# Substitutions in a minibinder against a TfoX C-terminal domain

The target is a bacterial TfoX C-terminal domain-containing protein.

Target sequence: MKLTEMRNIGKEMANKLHSIGITTPEELQLAGSKEAFLRLRLTHENVCLVHLYALHGAIENLDYNQLPEKTKQELKSFSDQLK

Starting binder sequence: SNTLEGESEEAFRRRRARDRREMEKYKAEFEARVREASRRAAGASAGGRAALKRDIERQHDDLFDSFIKTYDDAALVLDVFSDAYSALFAFKRQ

Every structure and binding outcome here is a computed prediction, not a measurement.

## Step 1: I68H/Y71W

Q: In the starting binder, our first reference, I68 rests against target Y53 and Y64, and Y71 makes backbone hydrogen bonds to target Y64 and N65. True or false: I68H/Y71W would cost some binding.

A: True, binding is predicted to weaken, and no reliable complex emerges. Losing isoleucine's nonpolar packing may matter, though either substitution could be responsible.

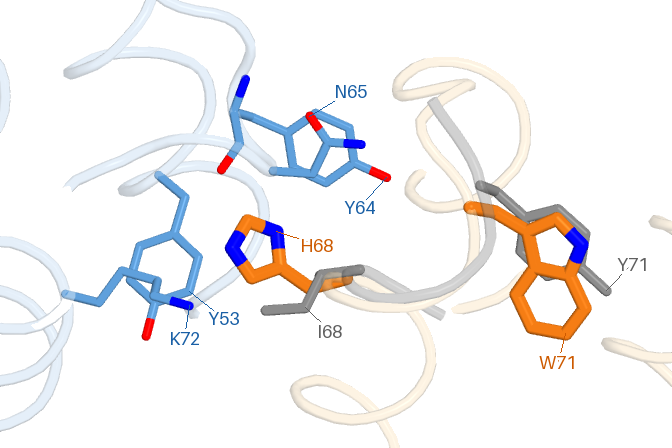
I68H/Y71W near target Y53, Y64 and N65, with old side chains gray, new ones orange and target residues blue. Dashes in these pictures mark polar contacts in a single prediction; the discussion ignores those that don't recur across predictions.

## Step 2: F64E/D72P/L78A

Q: Binder F64 touches target L49, V50 and Y53, loop residue D72 grazes target Y64 and N65, and L78 meets target V50 and H51. Can F64E/D72P/L78A out-bind the reference?

A: Yes, by a large predicted margin, and it becomes the reference. E64 hydrogen-bonds to the backbone of target L49 and V50, at the start of a helix, where exposed amides suit a carboxylate. A78 makes a backbone hydrogen bond to target H51, and P72 may stiffen the loop. The credit cannot be divided.

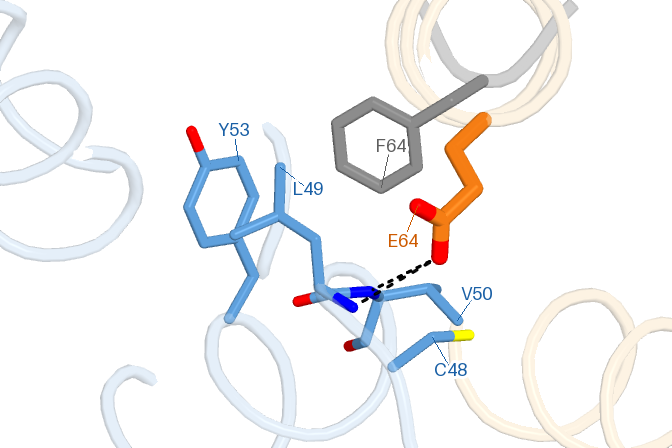
F64E beside target C48, L49, V50 and Y53.

## Step 3: A74R/A78E/F89S

Q: Along binder helix 3, A74 touches target N8 and Y64, A78 bonds to target H51, and F89 meets target E45 and N46. How does A74R/A78E/F89S compare with the reference in affinity?

A: It is predicted to fall far short, with no dependable placement on the target. Long, charged side chains may not fit where the alanines sit.

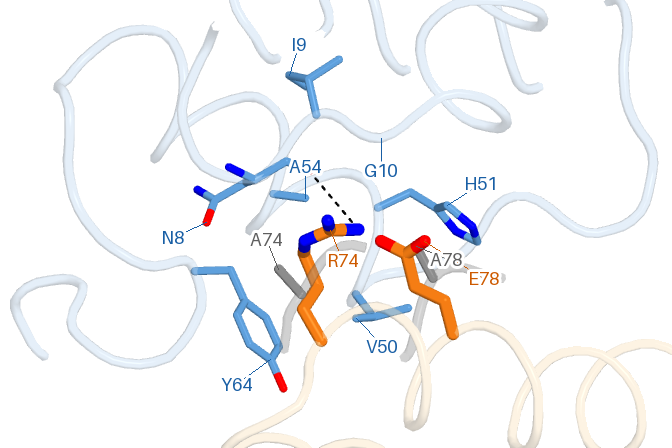
A74R/A78E among target N8, V50, H51 and Y64.

## Step 4: E64L/R93M

Q: Binder E64 bonds to the target backbone at L49 and V50, while R93 only brushes target E45. Would E64L/R93M hurt binding?

A: No, it likely has no real effect in the prediction, so the reference stays. L64 lies against target L49 and V50, and M93 has no lasting contact. Nonpolar packing may offset the lost hydrogen bonds.

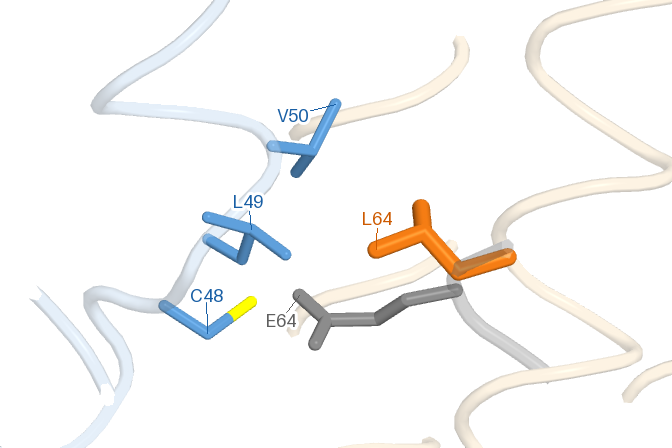
E64L beside target C48, L49 and V50.

## Step 5: I68A/F89T

Q: Binder I68 contacts target V50, Y53, Y64 and N65, and F89 contacts target E45 and N46. True or false: I68A/F89T would cost some binding.

A: False; predicted binding is retained, and the reference is unchanged. A68 keeps only target Y53, and T89 hardly reaches target E45. Neither large side chain seems essential, perhaps because new contacts compensate, including a bond from binder S82 to the target N46 backbone.

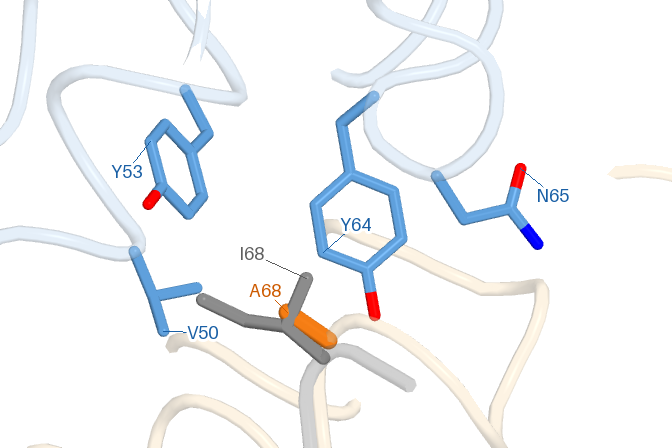
I68A among target V50, Y53, Y64 and N65.

## Step 6: E57D/E64H

Q: In binder helix 2, E57 touches target K83, and E64 bonds to the backbone of target L49 and V50. Can E57D/E64H out-bind the reference?

A: No, it is predicted to fall far short. D57 loses its contact, H64 keeps only the V50 bond of that pair, and binder D61 loses its salt bridge to target K83. Weaker polar anchoring at both sites is a plausible cause.

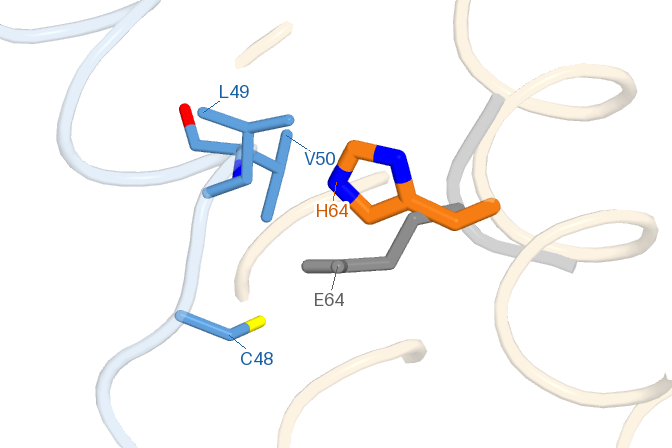
E64H beside target C48, L49 and V50.

## Step 7: E64T/A78F

Q: Binder E64 lies against target C48 and L49, and A78 bonds through its backbone to target H51. How does E64T/A78F compare in affinity?

A: Its computed affinity is far below the reference's, and the binder finds no convincing position. Threonine may be too short to reach the target backbone, and phenylalanine may crowd target H51.

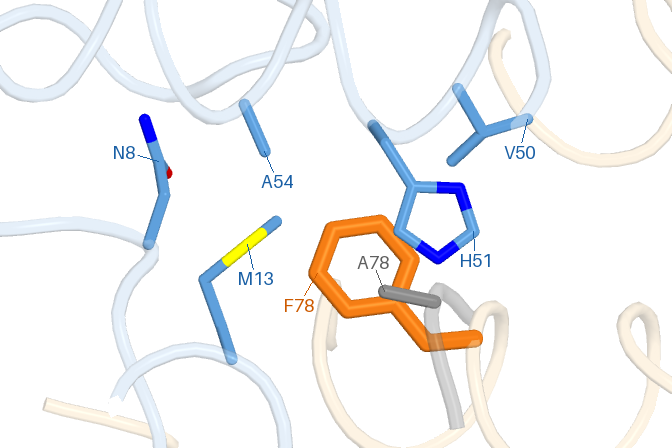
A78F among target M13, V50, H51 and A54.

## Step 8: A74L/A75M

Q: Early in binder helix 3, A74 contacts target N8 and Y64, and A75 skims target N8, I9 and G10. Would A74L/A75M hurt how the binder sticks?

A: Yes, it is predicted to hurt badly, leaving the bound arrangement uncertain. The added bulk may keep this helix from approaching the target loop.

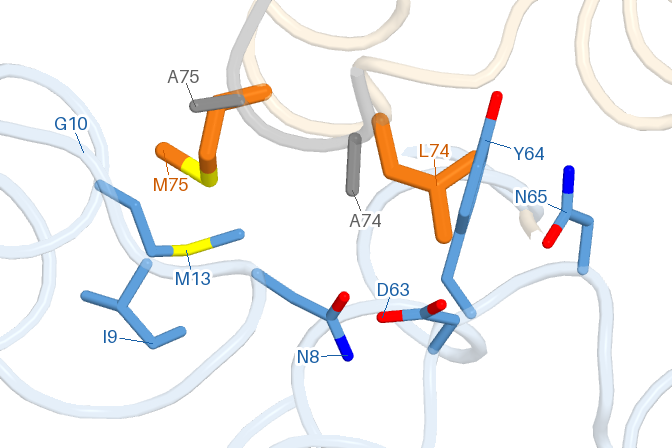
A74L/A75M laid onto the earlier design's pose, near target N8, I9, G10 and Y64.

## Step 9: A78L/F81M

Q: Binder A78 bonds to target H51, and F81 leans on target C48 and V50. True or false: A78L/F81M would cost some binding.

A: False; predicted binding rises greatly, making this the reference. L78 nestles against target V50, H51 and A54, while M81 keeps target V50. Leucine probably fills space that alanine leaves empty, and flexible methionine may accommodate it, though neither is tested alone.

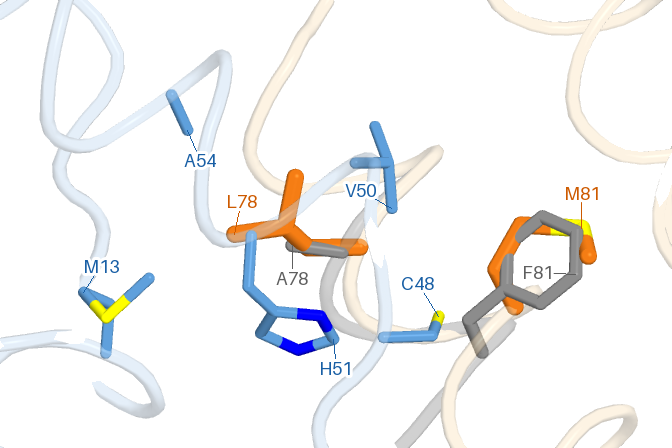
A78L/F81M against target C48, V50, H51 and A54.

## Step 10: E64M/V77I

Q: Binder E64 both touches and hydrogen-bonds to target L49 and V50, and V77 touches target Y64. Can E64M/V77I out-bind the reference?

A: No, its modelled binding is much weaker. M64 touches only target V50, without the hydrogen bonds, and I77 adds contact with target V50. Since leucine is tolerated at binder position 64 in step 4, lost bonds may be only part of the cause; I77 may also disturb the fit.

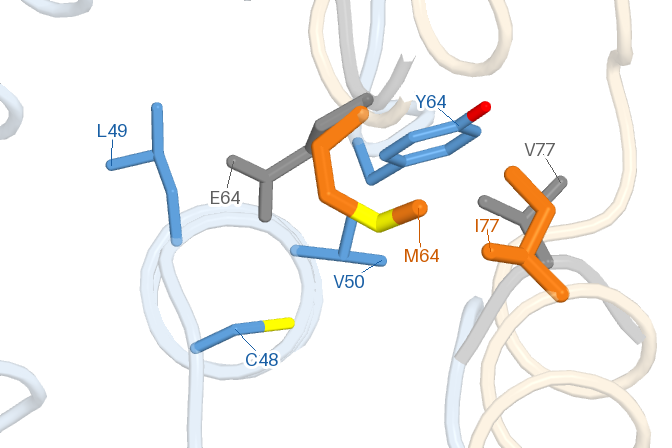
E64M/V77I near target L49, V50 and Y64.

## Step 11: D61N/I68K

Q: Binder D61 forms a salt bridge with target K83, and I68 sits among target V50, Y53, Y64 and N65. How does D61N/I68K compare in affinity?

A: It trails far behind in the prediction, with no trustworthy complex. Removing a charge partner while placing lysine on a largely nonpolar patch could explain this.

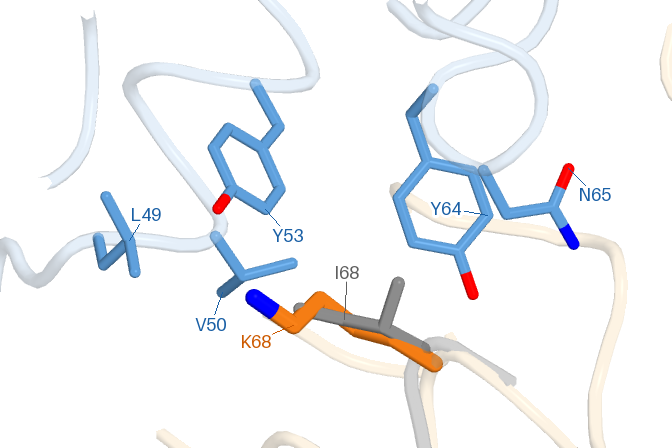
I68K laid onto the earlier design's pose, among target V50, Y53, Y64 and N65.

## Step 12: Y85D/F89L

Q: Binder Y85 hydrogen-bonds to target R41 and covers the target loop from E45 to C48, while F89 touches target E45. Would Y85D/F89L hurt binding?

A: Yes, it is predicted to hurt. D85 reaches only target N46, whereas L89 still meets target E45. Losing the ring's broad coverage is the likelier cause.

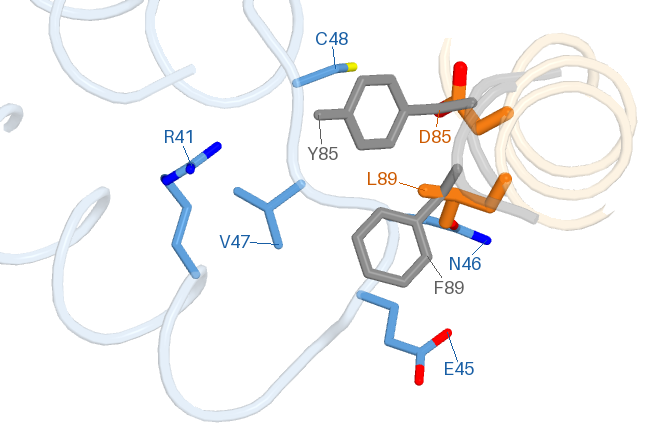
Y85D/F89L beside target R41, E45, N46, V47 and C48.

## Step 13: E64K/V77I/S86D

Q: Binder E64 bonds to target L49 and V50, V77 contacts target Y64, and S86 grazes target N46. True or false: E64K/V77I/S86D would cost some binding.

A: True, a large loss is predicted, and no clear docking results. Lysine should be a poor partner for the amides at a helix start, although the other substitutions may contribute.

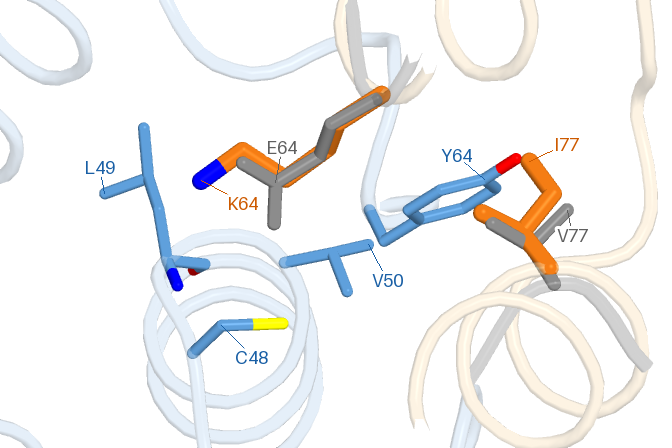
E64K/V77I laid onto the earlier design's pose, near target L49, V50 and Y64.

## Step 14: Y85H/S86P

Q: Binder Y85 spans target E45 to C48, and S86 lightly touches target N46. Can Y85H/S86P out-bind the reference?

A: No, it is expected to fall short. H85 contacts only target N46, and P86 has no stable partner. The smaller ring covers less of the loop, and proline may distort binder helix 3.

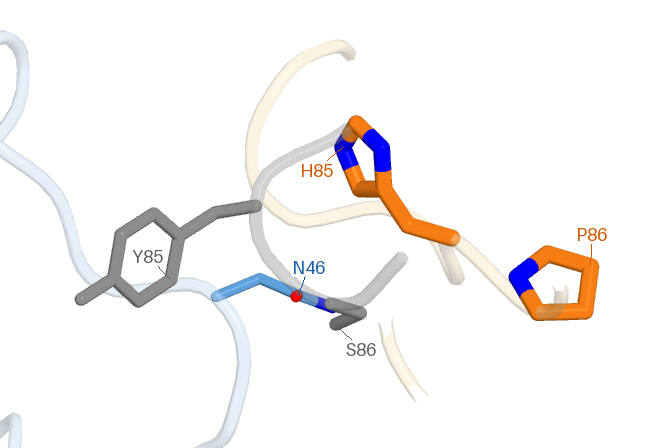
Y85H/S86P near target N46, with the old binder laid onto the new pose.

## Step 15: A75D/F89L

Q: Binder A75 just reaches target N8 and G10, and F89 rests on target E45. How does A75D/F89L compare in affinity?

A: It is predicted to outperform the reference, and replaces it. D75 hydrogen-bonds to the backbone of target G10, K11, E12 and M13, while L89 keeps target E45. Binder S1 also gains backbone pairing with target T4 and M6. Aspartate probably helps by capping the start of another target helix, though its effect is not isolated.

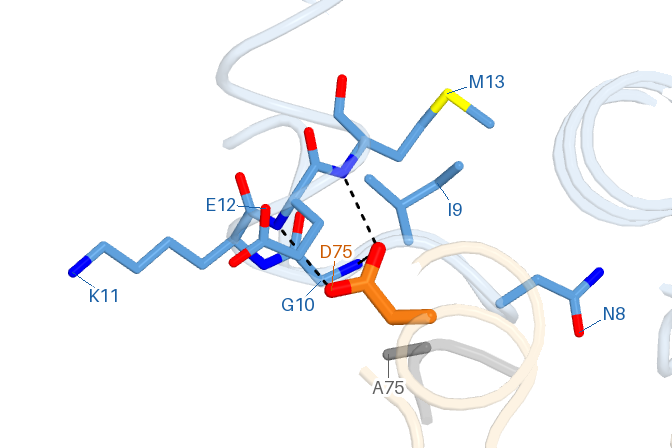
A75D beside target G10, K11, E12 and M13.

## Step 16: S82L/R93H

Q: Binder S82 hydrogen-bonds to target H51 and the target N46 backbone, and R93 forms a salt bridge with target E45. Would S82L/R93H hurt binding?

A: Yes, the predicted damage is large. L82 merely touches target N46, H93 has no persistent contact, and binder S1 loses its pairing with target T4 and M6. Losing both the hydroxyl and the positive charge probably matters.

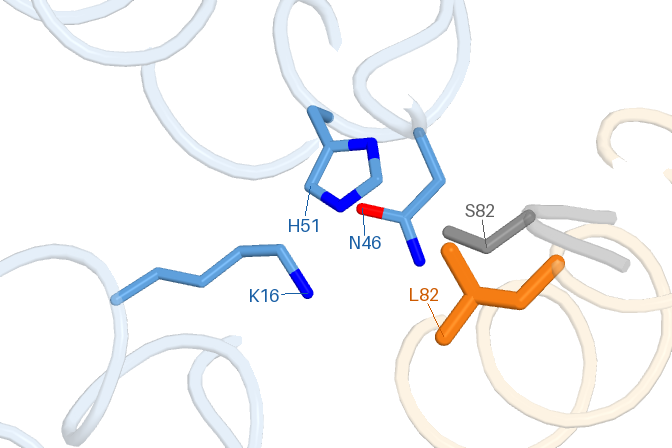
S82L near target K16, N46 and H51.

## Step 17: E9D/L78F

Q: Binder E9, in helix 1, has no regular target contact, while L78 meets target M13, V50 and H51. True or false: E9D/L78F would cost some binding.

A: True, modelled binding drops sharply. D9 remains unengaged and F78 adds target A54, but binder S1 and N2 lose interactions with target E5 and N8. The ring may be too bulky, consistent with step 7, though an indirect effect of E9D remains possible.

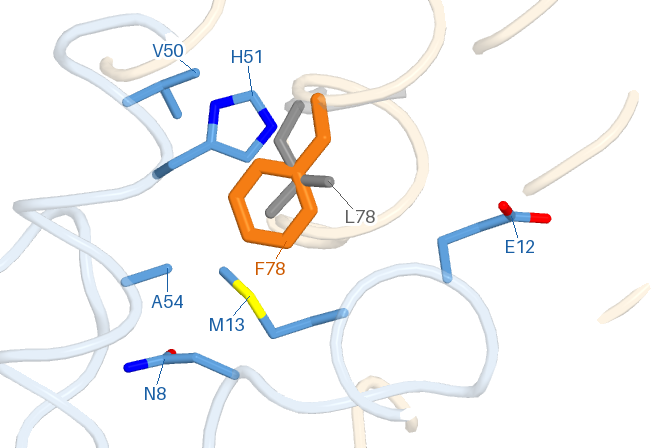
L78F among target M13, V50, H51 and A54.

## What the predictions favor

The best design overall comes from step 15. It carries F64E/D72P/A75D/F81M/F89L, has a confidently modelled interface, and is predicted to bind far better than the start.

Final binder sequence: SNTLEGESEEAFRRRRARDRREMEKYKAEFEARVREASRRAAGASAGGRAALKRDIERQHDDLEDSFIKTYPDADLVLDVMSDAYSALLAFKRQ

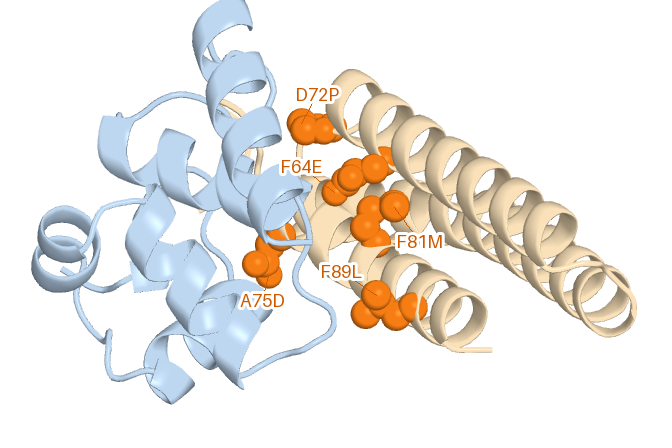
The whole final complex, with the target pale blue, the binder pale orange and side chains that differ from the start as orange spheres.

Because substitutions come in groups, preferences at single positions are inferences. The predictions favor acidic binder residues where target helices begin: E64 at target L49 and V50, and D75 at target G10 to M13. Leucine also appears tolerable at binder position 64.

Between these anchors, they favor moderately sized nonpolar side chains, with binder L78 and M81 around target V50 and a small A74 by target N8. Binder position 68 accepts isoleucine or alanine against target Y53. Along the target's E45 to C48 loop, they favor the binder's S82 hydroxyl and broad Y85 ring, with R93 pairing with target E45, while position 89 is permissive. Binder E57 and D61 seem worth keeping near target K83, as does the N-terminal backbone pairing.

The predictions argue against bulk at binder position 74, phenylalanine or glutamate at 78, histidine or lysine at 64 or 68, threonine or methionine at 64, isoleucine at 77, leucine at 82, and smaller replacements for Y85.